# Antibody Fv substitutions against dephospho-CoA kinase

The target is dephospho-CoA kinase from Bacillota, the enzyme that catalyses the last step of coenzyme A synthesis.

Target sequence, possibly a single domain: MANNVKVILIGGSPMIGKTTLATELALKYRYNCISTDDIGEIVQTIIDINPMKDFDYREYYIKNSVEKLIKETLKYHKEIWKPIKHLIEIHSEWSNPIIIEGWALYPKLLRNIDKSNIKCLWLIAGENVLEKRILDKKEFYKGASNKEKMISNYLKRSKWHNKKIYDEVVELDDDYIMIDKDLTKEELVDKAMQLLSGNSE

Starting Fv: VH: QVQLVQSGAEVKKPGSSVKVSCKASGGSLSNLAVSWVRQAPGQGLEWMGGILPLIDLTNYAQKFQGRVTITADESSAYMELSSLRSEDTAVYYCATSLDEDDEDVLAYWGQGTLVTVSS VL: DIQMTQSPSTLSASVGDRVTITCRASQNVKKFLAWYQQKPGKAPNLLIYKASTLHTGVPSRFSGSGSGTEFTLTISSLQPDDLATYYCQQSYRWITFGQGTKVEVK

Computed backbone of the complex, before any changes:
């Protein structure tokens, strides 16, 4: 990877392996690492942006239409974009190198940022892999009043998010990793490092 | 479909400021992008800047950085241009995005506001 | 900034003619290109976005093509209502317009 890279951005849908990849790359490059989920939690202490504030999180997925879940996800991600952009710019300009990962990163939002020392990597799920991983997340659904409804709505919103990232990646001709079969951690890291090296030029 | 109505024509002296308003009806600006575009007499279109009202995120074309201020609320957007010169004589348009996803597509336009800067 | 150059600057055509307007970007703008029509004394109207997607209500005689640095707006059979100035606009990085192409009656 080029010596002047200060920020690595890793996007993709929940449960696709962004955090695992970000953690492994941070160890290898000795970079700091933060999730957009953590940024969102910090911002929520200052302004009221949490769409689930009036719900147990399981009831949020059960009682709302998929259309509403999608609309509120986009609004939430736009509301935390300004803090995320600021963090990218600080680390690009003068702070220590960082990896930022999260589902709140969108290819189109990054379009107007100076990327001379920034690398972006997008993880895209094959539909079968995404479905399998969402169904296998048993603890997330534990105690739900209607597990089938929660799973169905969460899966539909996740498929929408995955498609949105993919469509934007293709539109912008950005690099991505298609995850259409289970990869070992090592295989995922190797694919990512190959792309990060190729994109330096 | 959002409809945009702009404030009336203005005549200004060099060195002064102008503030043009853009009022939405038939919908809210909250989830749209709003851009300001000007057109000098006999000239083409020039993007000045824009705002995402939901998050108060502004972007300005480099040419206007430091002279333009764009603000908005849920029903109106405003553009203020300071230190006016004769070459700022133009029709000023507001325009909204097509939708929440295509914020860079200027789908719906106001009728325009003529600003004349003369001594 | 990304410069957008249209050609021709002025085009004379008869009703029924096929009209082609080109737009060249100084950098690769992928498919982030829109076309606008402006009649005298009126605000611009969106015709095409994403290089080739026709905006709702725009007649099917209008079409757009291209990607990267070269784009084309085509009017398959010019109508009297199409006599206007046409602008391209990139939005890959910020927003910039071409200088315009005026379509006149021959």
């Amino acid at each position: 990877m080029a010596n002047n890279v200060k920020v690595i951005l890793i996007g993709g849908s929940p449960m696709i392996g962004k955090t695992t990849l970000a953690t492994e790359l941070a160890l290898k490059y000795r970079y700091n690492c933060i999730s957009t989920d953590d940024i969102g939690e910090i911002v929520q202490t200052i302004i009221d942006i949490n769409p689930m504030k009036d719900f147990d999180y399981r009831e949020y997925y059960i009682k709302n239409s998929v259309e509403k879940l999608i609309k509120e996800t986009l609004k939430y991600h736009k509301e935390i974009w300004k803090p995320i952009k600021h963090l990218i710019e600080i680390h690009s300009e003068w702070s220590n190198p960082i990896i930022i990962e999260g589902w709140a990163l969108y290819p189109k939002l990054l379009r107007n940022i100076d990327k001379s020392n920034i690398k972006c990597l997008w993880l895209i799920a094959g539909e079968n892999v995404l479905e399998k991983r969402i169904l296998d997340k048993k603890e997330f659904y534990k105690g739900a009043s209607n597990k089938e409804k929660m799973i169905s709505n969460y899966l539909k919103r996740s498929k929408w998010h995955n498609k949105k990232i993919y469509d934007e990646v293709v539109e912008l001709d950005d690099d991505y990793i298609m995850i259409d079969k289970d990869l070992t951690k090592e295989e995922l890291v190797d694919k990512a490092m190959q792309l990060l090296s190729g994109n330096s030029e | 479909q959002v409809q945009l109505v702009q404030s009336g024509a203005e005549v200004k002296k060099p060195g002064s400021s102008v503030k043009v308003s853009c009022k939405a009806s038939g919908g809210s600006l909250s989830n749209l992008a709003v851009s300001w575009v000007r057109q000098a007499p006999g000239q083409g279109l020039e993007w000045m800047g824009g705002i995402l009202p939901l998050i108060d995120l502004t972007n300005y074309a480099q040419k206007f950085q430091g002279r333009v201020t764009i603000t908005a609320d849920e029903s109106s957007a405003y553009m203020e241009l300071s230190s006016l010169r004769s070459e700022d004589t133009a029709v000023y348009y507001c325009a909204t995005s097509l939708d929440e996803d295509d914020e860079d597509v200027l789908a719906y336009w106001g009728q325009g506001t003529l600003v004349t800067v003369s001594s | 900034d990304i410069q957008m150059t249209q050609s021709p600057s002025t085009l004379s055509a008869s009703v029924g003619d096929r009209v082609t307007i080109t737009c060249r970007a100084s950098q690769n703008v992928k498919k982030f290109l829109a076309w606008y029509q402006q009649k005298p004394g009126k605000a611009p109207n969106l015709l095409i976005y994403k290089a080739s997607t026709l905006h709702t209500g725009v007649p099917s005689r209008f079409s757009g093509s291209g990607s990267g640095t070269e784009f084309t707006l085509t009017i398959s059979s010019l109508q009297p209502d199409d006599l206007a100035t046409y602008y391209c606009q990139q939005s890959y990085r910020w927003i910039t317009f071409g200088q315009g192409t005026k379509v006149e009656v021959k």

The site is mostly helical and highly charged. The starting heavy chain meets target K75, K78, E79, K108, R111 and K164, largely through an acidic CDR-H3. The light chain covers target K108, R111, E171 and L172, along with loop residues N112 and D173.

Every structure and binding outcome here is a prediction, with no measurement behind it. Numbering is sequential along each chain. Each step is compared with the reference, the best design so far, initially the starting Fv.

## Step 1: light-chain R93->L

Light-chain R93, in CDR-L3, only grazes target R111, N112, I113 and D114. Leucine is predicted to impair binding and yields no reliable pose. Such faint contacts do not explain the loss.

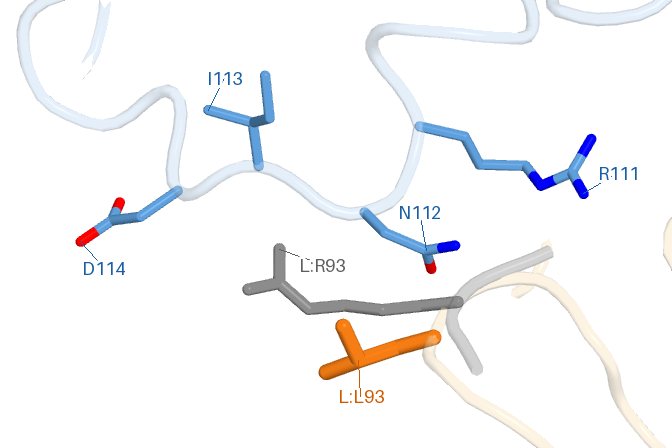
Light-chain R93->L beside target R111, N112, I113 and D114, with the old side chain gray, the new one orange and target residues blue. Only one of the repeated predictions is pictured each time, with dashes for its possible hydrogen bonds; the text follows the consensus of the predictions, so the two can differ.

## Step 2: heavy-chain E103->D / light-chain K30->R / F32->W

Heavy-chain E103 forms a salt bridge with target K78. In CDR-L1, light-chain K30 packs against target L172 and pairs with D173, while light-chain F32 rests on target K108, R111, E171 and L172. The variant is predicted to bind far more weakly, and its placement is uncertain. Tryptophan may crowd the site, but no substitution is isolated.

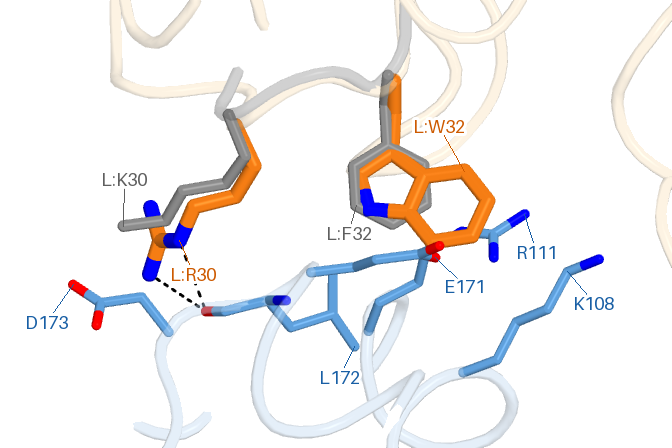
Light-chain F32->W / K30->R near target K108, R111 and E171 to D173.

## Step 3: heavy-chain E103->Q / D104->S / light-chain F32->L

Heavy-chain E103 and D104 pair with target K78 and R111, and light-chain F32 lies against target K108, R111, E171 and L172. Replacing them is predicted to impair binding severely. No dependable pose emerges, plausibly because charge pairing and aromatic packing disappear together.

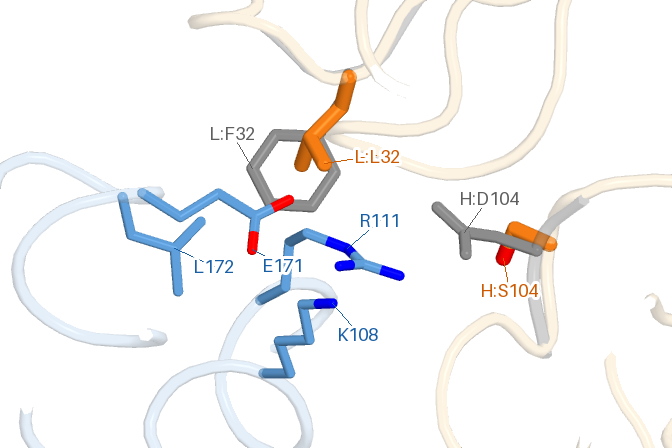
Light-chain F32->L / heavy-chain D104->S, laid onto the earlier pose, near target K108, R111, E171 and L172.

## Step 4: heavy-chain D102->W

Heavy-chain D102, in CDR-H3, makes a salt bridge with target K108. Tryptophan is predicted to improve binding greatly, and this design becomes the reference.

Heavy-chain W102 packs against target K78, Y106, K108 and L109 and forms a backbone hydrogen bond with R111. Burying a broad ring among hydrophobic groups and lysine stems is probably worth more than the old ion pair. Heavy-chain N31 and I55 gain backbone hydrogen bonds with target K78 and K82, respectively, and heavy-chain E103 switches from target K78 to K108.

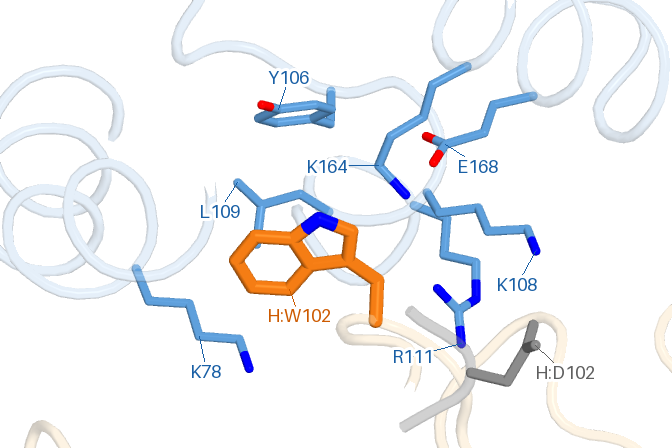
Heavy-chain D102->W among target K78, Y106, K108, L109 and R111, with the old binder laid onto the new pose.

## Step 5: heavy-chain W102->D / light-chain S91->G / W94->D

Heavy-chain W102 fills the patch around target Y106 and L109. Light-chain S91 and W94 make backbone hydrogen bonds with target R111 and N112, respectively, and the latter also packs there. Much weaker binding is predicted.

Heavy-chain D102 regains target K108 but sits near the like charge of target E171. Light-chain G91 keeps its bond, while light-chain D94 hardly reaches target N112. Losing either ring could contribute.

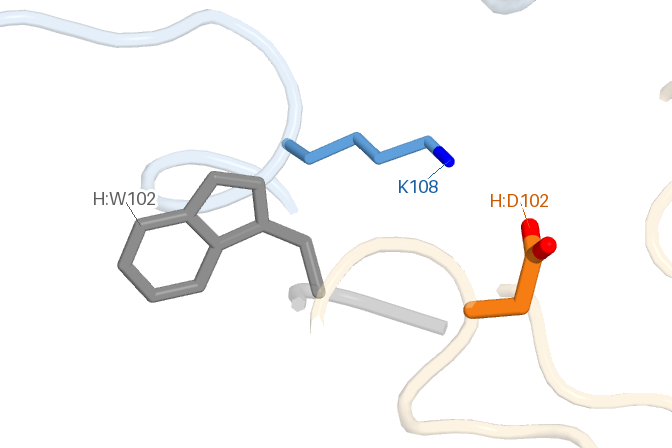
Heavy-chain W102->D beside target K108, with the old binder laid onto the new pose.

## Step 6: heavy-chain L52->E

Heavy-chain L52, in CDR-H2, has no consistent target contact. With glutamate, predicted binding is essentially unchanged, so the reference stays. The new side chain packs against target K78 as heavy-chain W102 loses that contact, perhaps an even trade.

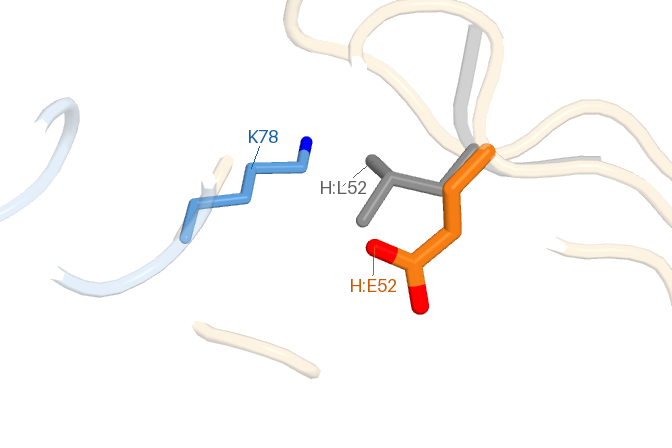
Heavy-chain L52->E beside target K78.

## Step 7: light-chain K30->Y

In the reference, light-chain K30 lies against target L172 and D173. Tyrosine is predicted to bind about equally well and is not kept. It packs only on target L172, while light-chain Y92 gains packing on target R111. Positive charge appears dispensable here.

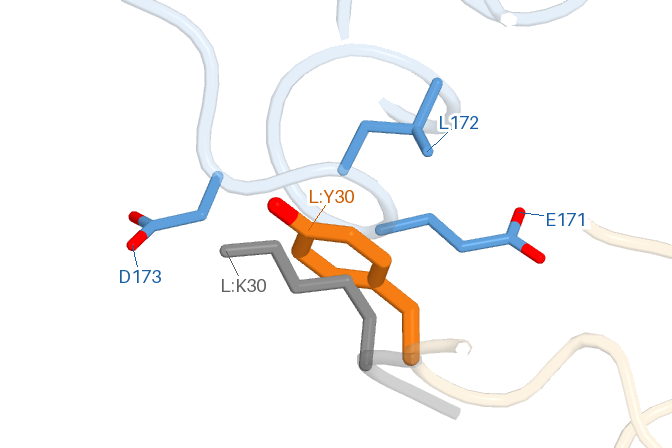
Light-chain K30->Y near target E171, L172 and D173.

## Step 8: light-chain R93->L

With heavy-chain W102 present, light-chain R93 hydrogen-bonds to the backbone of target R111. The substitution is predicted to impair binding sharply, leaving no trustworthy pose. Leucine cannot supply that bond, although step 1 suggests the arginine matters even without it.

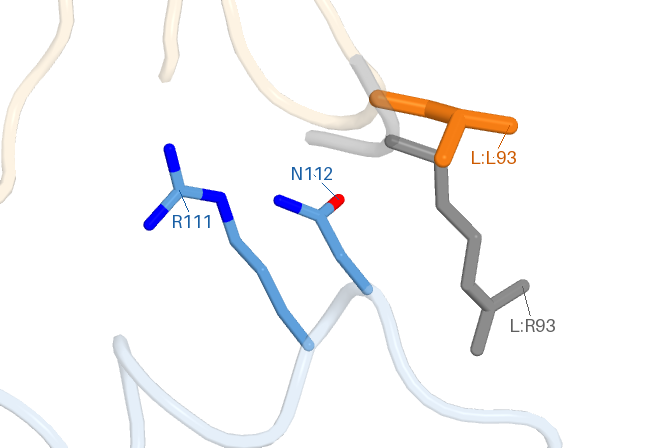
Light-chain R93->L beside target R111 and N112.

## Step 9: heavy-chain L57->I / E103->V / light-chain K30->Y

Heavy-chain L57 brushes target W81, heavy-chain E103 pairs with target K108 near E171, and light-chain K30 contacts target L172 and D173. This combination is predicted to bind far more weakly, with no settled pose. The tyrosine is tolerated alone, so suspicion falls on the heavy chain, especially its lost acid.

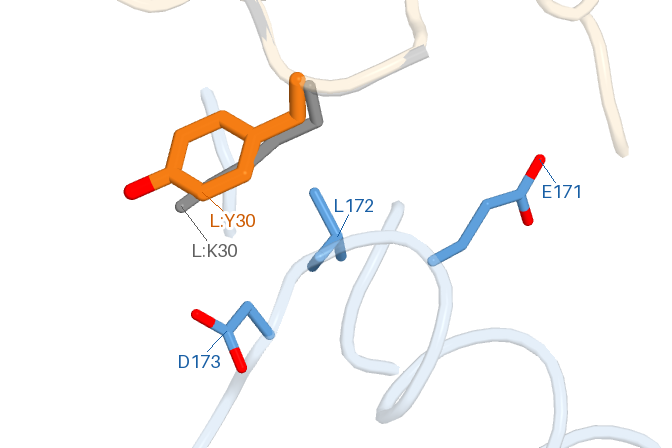
Light-chain K30->Y, laid onto the earlier pose, near target E171, L172 and D173.

## Step 10: heavy-chain L54->H / D56->T / light-chain R93->V

Heavy-chain L54 packs along target K75, K78 and E79, and heavy-chain D56 has a backbone hydrogen bond with target K82. Light-chain R93 bonds to the target R111 backbone. Together the substitutions are predicted to impair binding greatly, and the complex cannot be modelled reliably. Losing the arginine could suffice, leaving the CDR-H2 substitutions hard to judge.

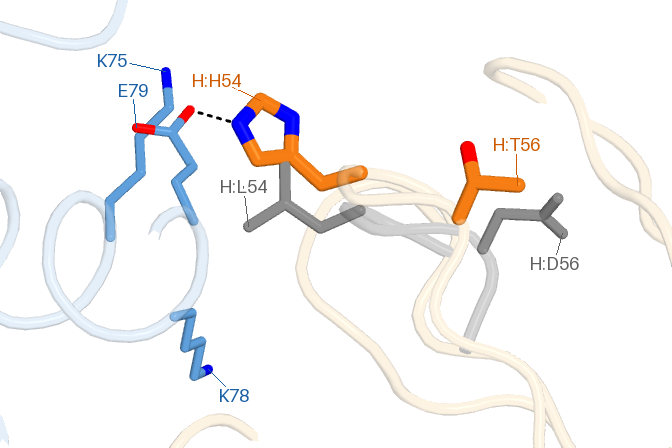
Heavy-chain L54->H / D56->T near target K75, K78 and E79.

## Step 11: heavy-chain D104->S / light-chain F32->L / R93->K

All these positions engage target R111: heavy-chain D104 by a salt bridge, light-chain F32 by packing and light-chain R93 through the target's backbone. The variant is predicted to bind much more weakly.

The serine still hydrogen-bonds to target R111, but the leucine reaches only target E171 and L172, and the lysine just skims target N112. A looser hold on target R111 is a likely cause.

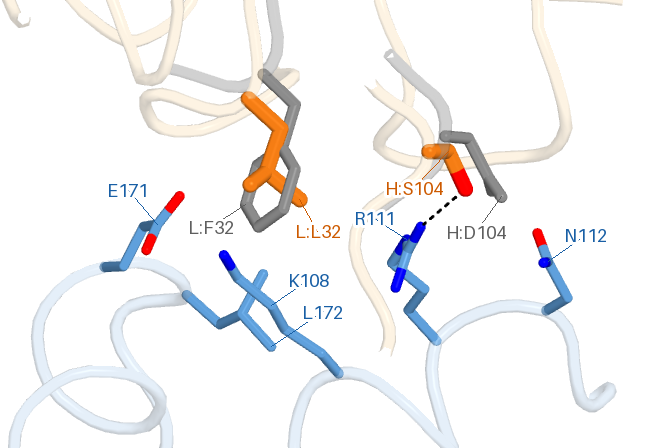
Light-chain F32->L / heavy-chain D104->S near target K108, R111, N112, E171 and L172.

## Step 12: heavy-chain S30->D / W102->D / light-chain F32->L

Heavy-chain S30, in CDR-H1, makes no steady contact, whereas heavy-chain W102 and light-chain F32 both pack against target K108 and its neighbours. Binding is predicted to weaken greatly.

The pose shifts. Heavy-chain D30 remains unengaged, heavy-chain D102 pairs with target K108 near E171, and light-chain L32 misses target K108 and R111. The lost aromatic packing probably outweighs the restored salt bridge.

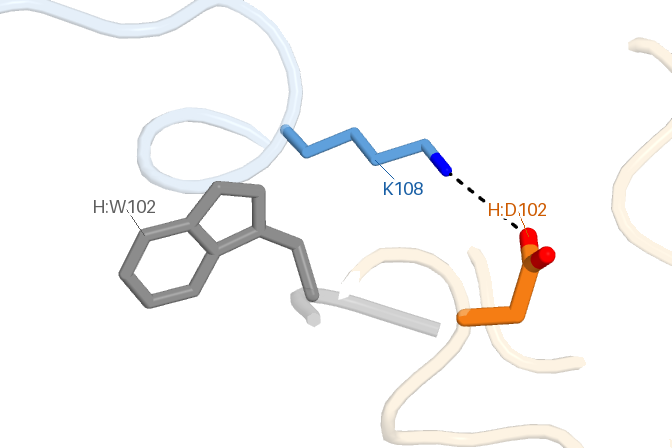
Heavy-chain W102->D beside target K108, with the old binder laid onto the new pose.

## Step 13: heavy-chain L52->E / E103->D / light-chain K30->Y

Heavy-chain L52 lacks a stable contact, heavy-chain E103 pairs with target K108 near E171, and light-chain K30 rests on target L172 and D173. The combination is predicted to bind more tightly and becomes the reference.

Heavy-chain E52 now forms a salt bridge with target K78, and heavy-chain D103 keeps the glutamate's partners. Light-chain Y30 retains the packing and adds a hydrogen bond to the target L172 backbone. Heavy-chain W102 also reaches target L74 and K164. The shorter acid may help the interface settle, but it is never tested alone and the other substitutions are individually neutral, so the gain belongs to the set.

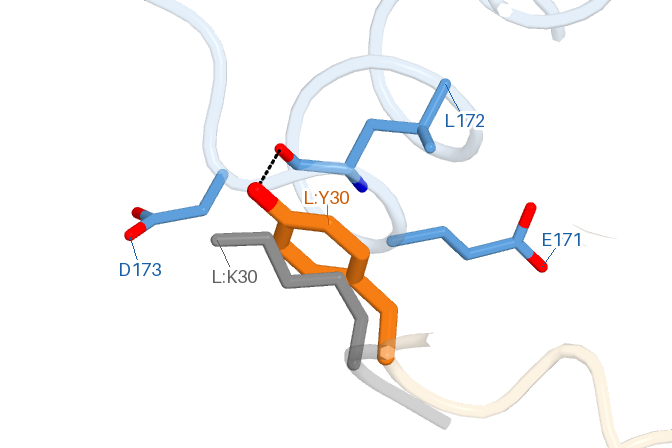
Light-chain K30->Y near target E171, L172 and D173.

## Step 14: light-chain F32->S

Light-chain F32 packs against target K108, R111 and L172. Serine is predicted to impair binding severely. It hydrogen-bonds to target E171, but the packing goes, as does light-chain Y92's backbone bond with target R111. A small polar group apparently cannot replace the ring.

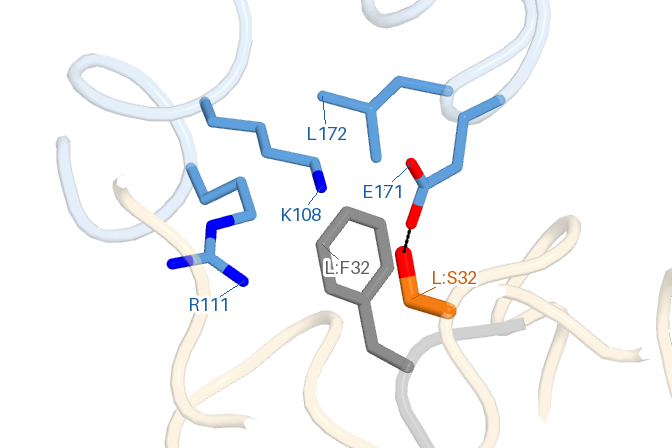
Light-chain F32->S among target K108, R111, E171 and L172.

## Step 15: heavy-chain D103->P

Heavy-chain D103 pairs with target K108 while lying near target E171. With proline, the Fv is predicted to bind far more weakly. The position loses steady contact, and heavy-chain W102 leaves target L74. Both the missing charge and a constrained CDR-H3 backbone may contribute.

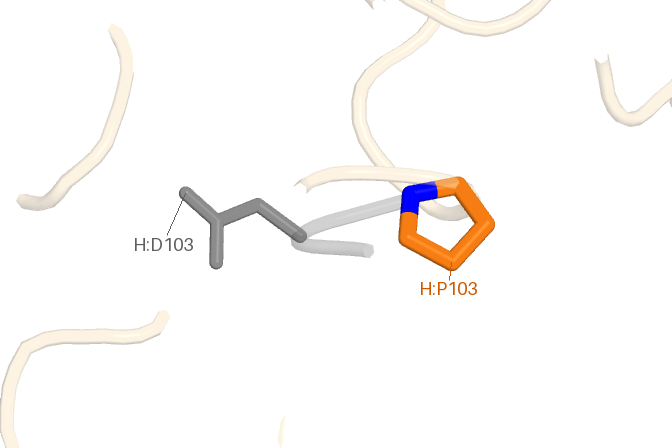
Heavy-chain D103->P, with the old binder laid onto the new pose and no target residue close enough to draw.

## Step 16: heavy-chain W102->D / light-chain Y30->K / R93->K

Heavy-chain W102 packs against target L74, Y106, K108, L109 and K164. Light-chain Y30 and R93 bond to the backbones of target L172 and R111, respectively. A large loss of binding is predicted.

Heavy-chain D102 scarcely meets target K108, and neither lysine keeps its predecessor's hydrogen bond. Given step 4, the missing tryptophan is probably a major cause.

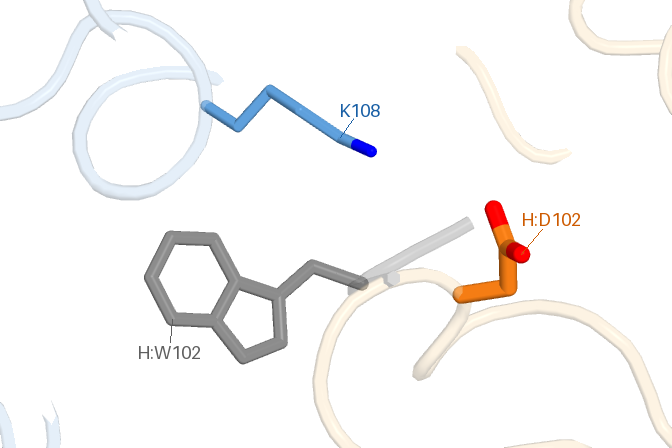
Heavy-chain W102->D beside target K108, with the old binder laid onto the new pose.

## Step 17: heavy-chain I55->Y

Heavy-chain I55 packs on target E79 and has a backbone hydrogen bond with target K82. Tyrosine leaves predicted binding about the same and is not adopted. It packs against target K78 and E79, and heavy-chain D56 gains a salt bridge with target K82. These gains may be offset by heavy-chain L54 leaving target E79 and light-chain R93 losing its bond to target R111.

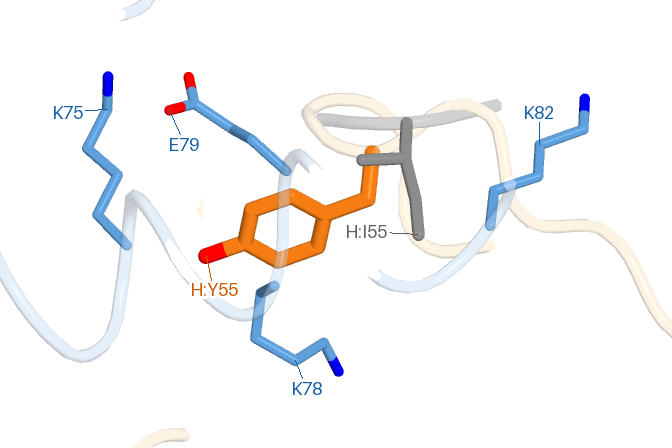
Heavy-chain I55->Y near target K75, K78, E79 and K82.

## The final design and what the target favors

The best design comes from step 13 and carries heavy-chain L52->E / D102->W / E103->D / light-chain K30->Y. It is predicted to bind far more tightly than the starting Fv, with a confidently modelled interface.

Final Fv: VH: QVQLVQSGAEVKKPGSSVKVSCKASGGSLSNLAVSWVRQAPGQGLEWMGGIEPLIDLTNYAQKFQGRVTITADESSAYMELSSLRSEDTAVYYCATSLDEDWDDVLAYWGQGTLVTVSS VL: DIQMTQSPSTLSASVGDRVTITCRASQNVYKFLAWYQQKPGKAPNLLIYKASTLHTGVPSRFSGSGSGTEFTLTISSLQPDDLATYYCQQSYRWITFGQGTKVEVK

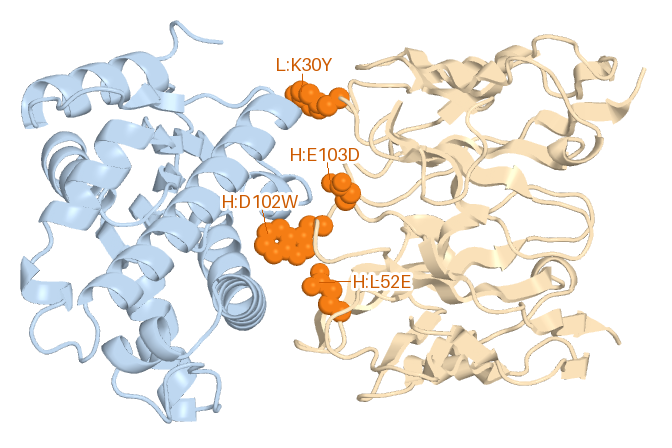
The final complex, with the target pale blue, the binder pale orange and side chains that differ from the start as orange spheres.

The predictions favor aromatic packing surrounded by charge pairs. The best-supported choices are tryptophan at heavy-chain 102, against target Y106, K108 and L109, and phenylalanine at light-chain 32, against target K108, R111 and L172. They also favor arginine at light-chain 93, although its contacts only partly explain why.

Acids at heavy-chain 103 and 104 suit target K108 and R111, though position 104 is never tested alone. Glutamate at heavy-chain 52 and tyrosine at light-chain 30 are favored only in combination with heavy-chain D103. Heavy-chain 55 accepts isoleucine or tyrosine.

The predictions argue against aspartate at heavy-chain 102, proline at heavy-chain 103, serine at light-chain 32 and leucine at light-chain 93. Even on this lysine-rich surface, they do not favor giving up a well-packed ring for a salt bridge.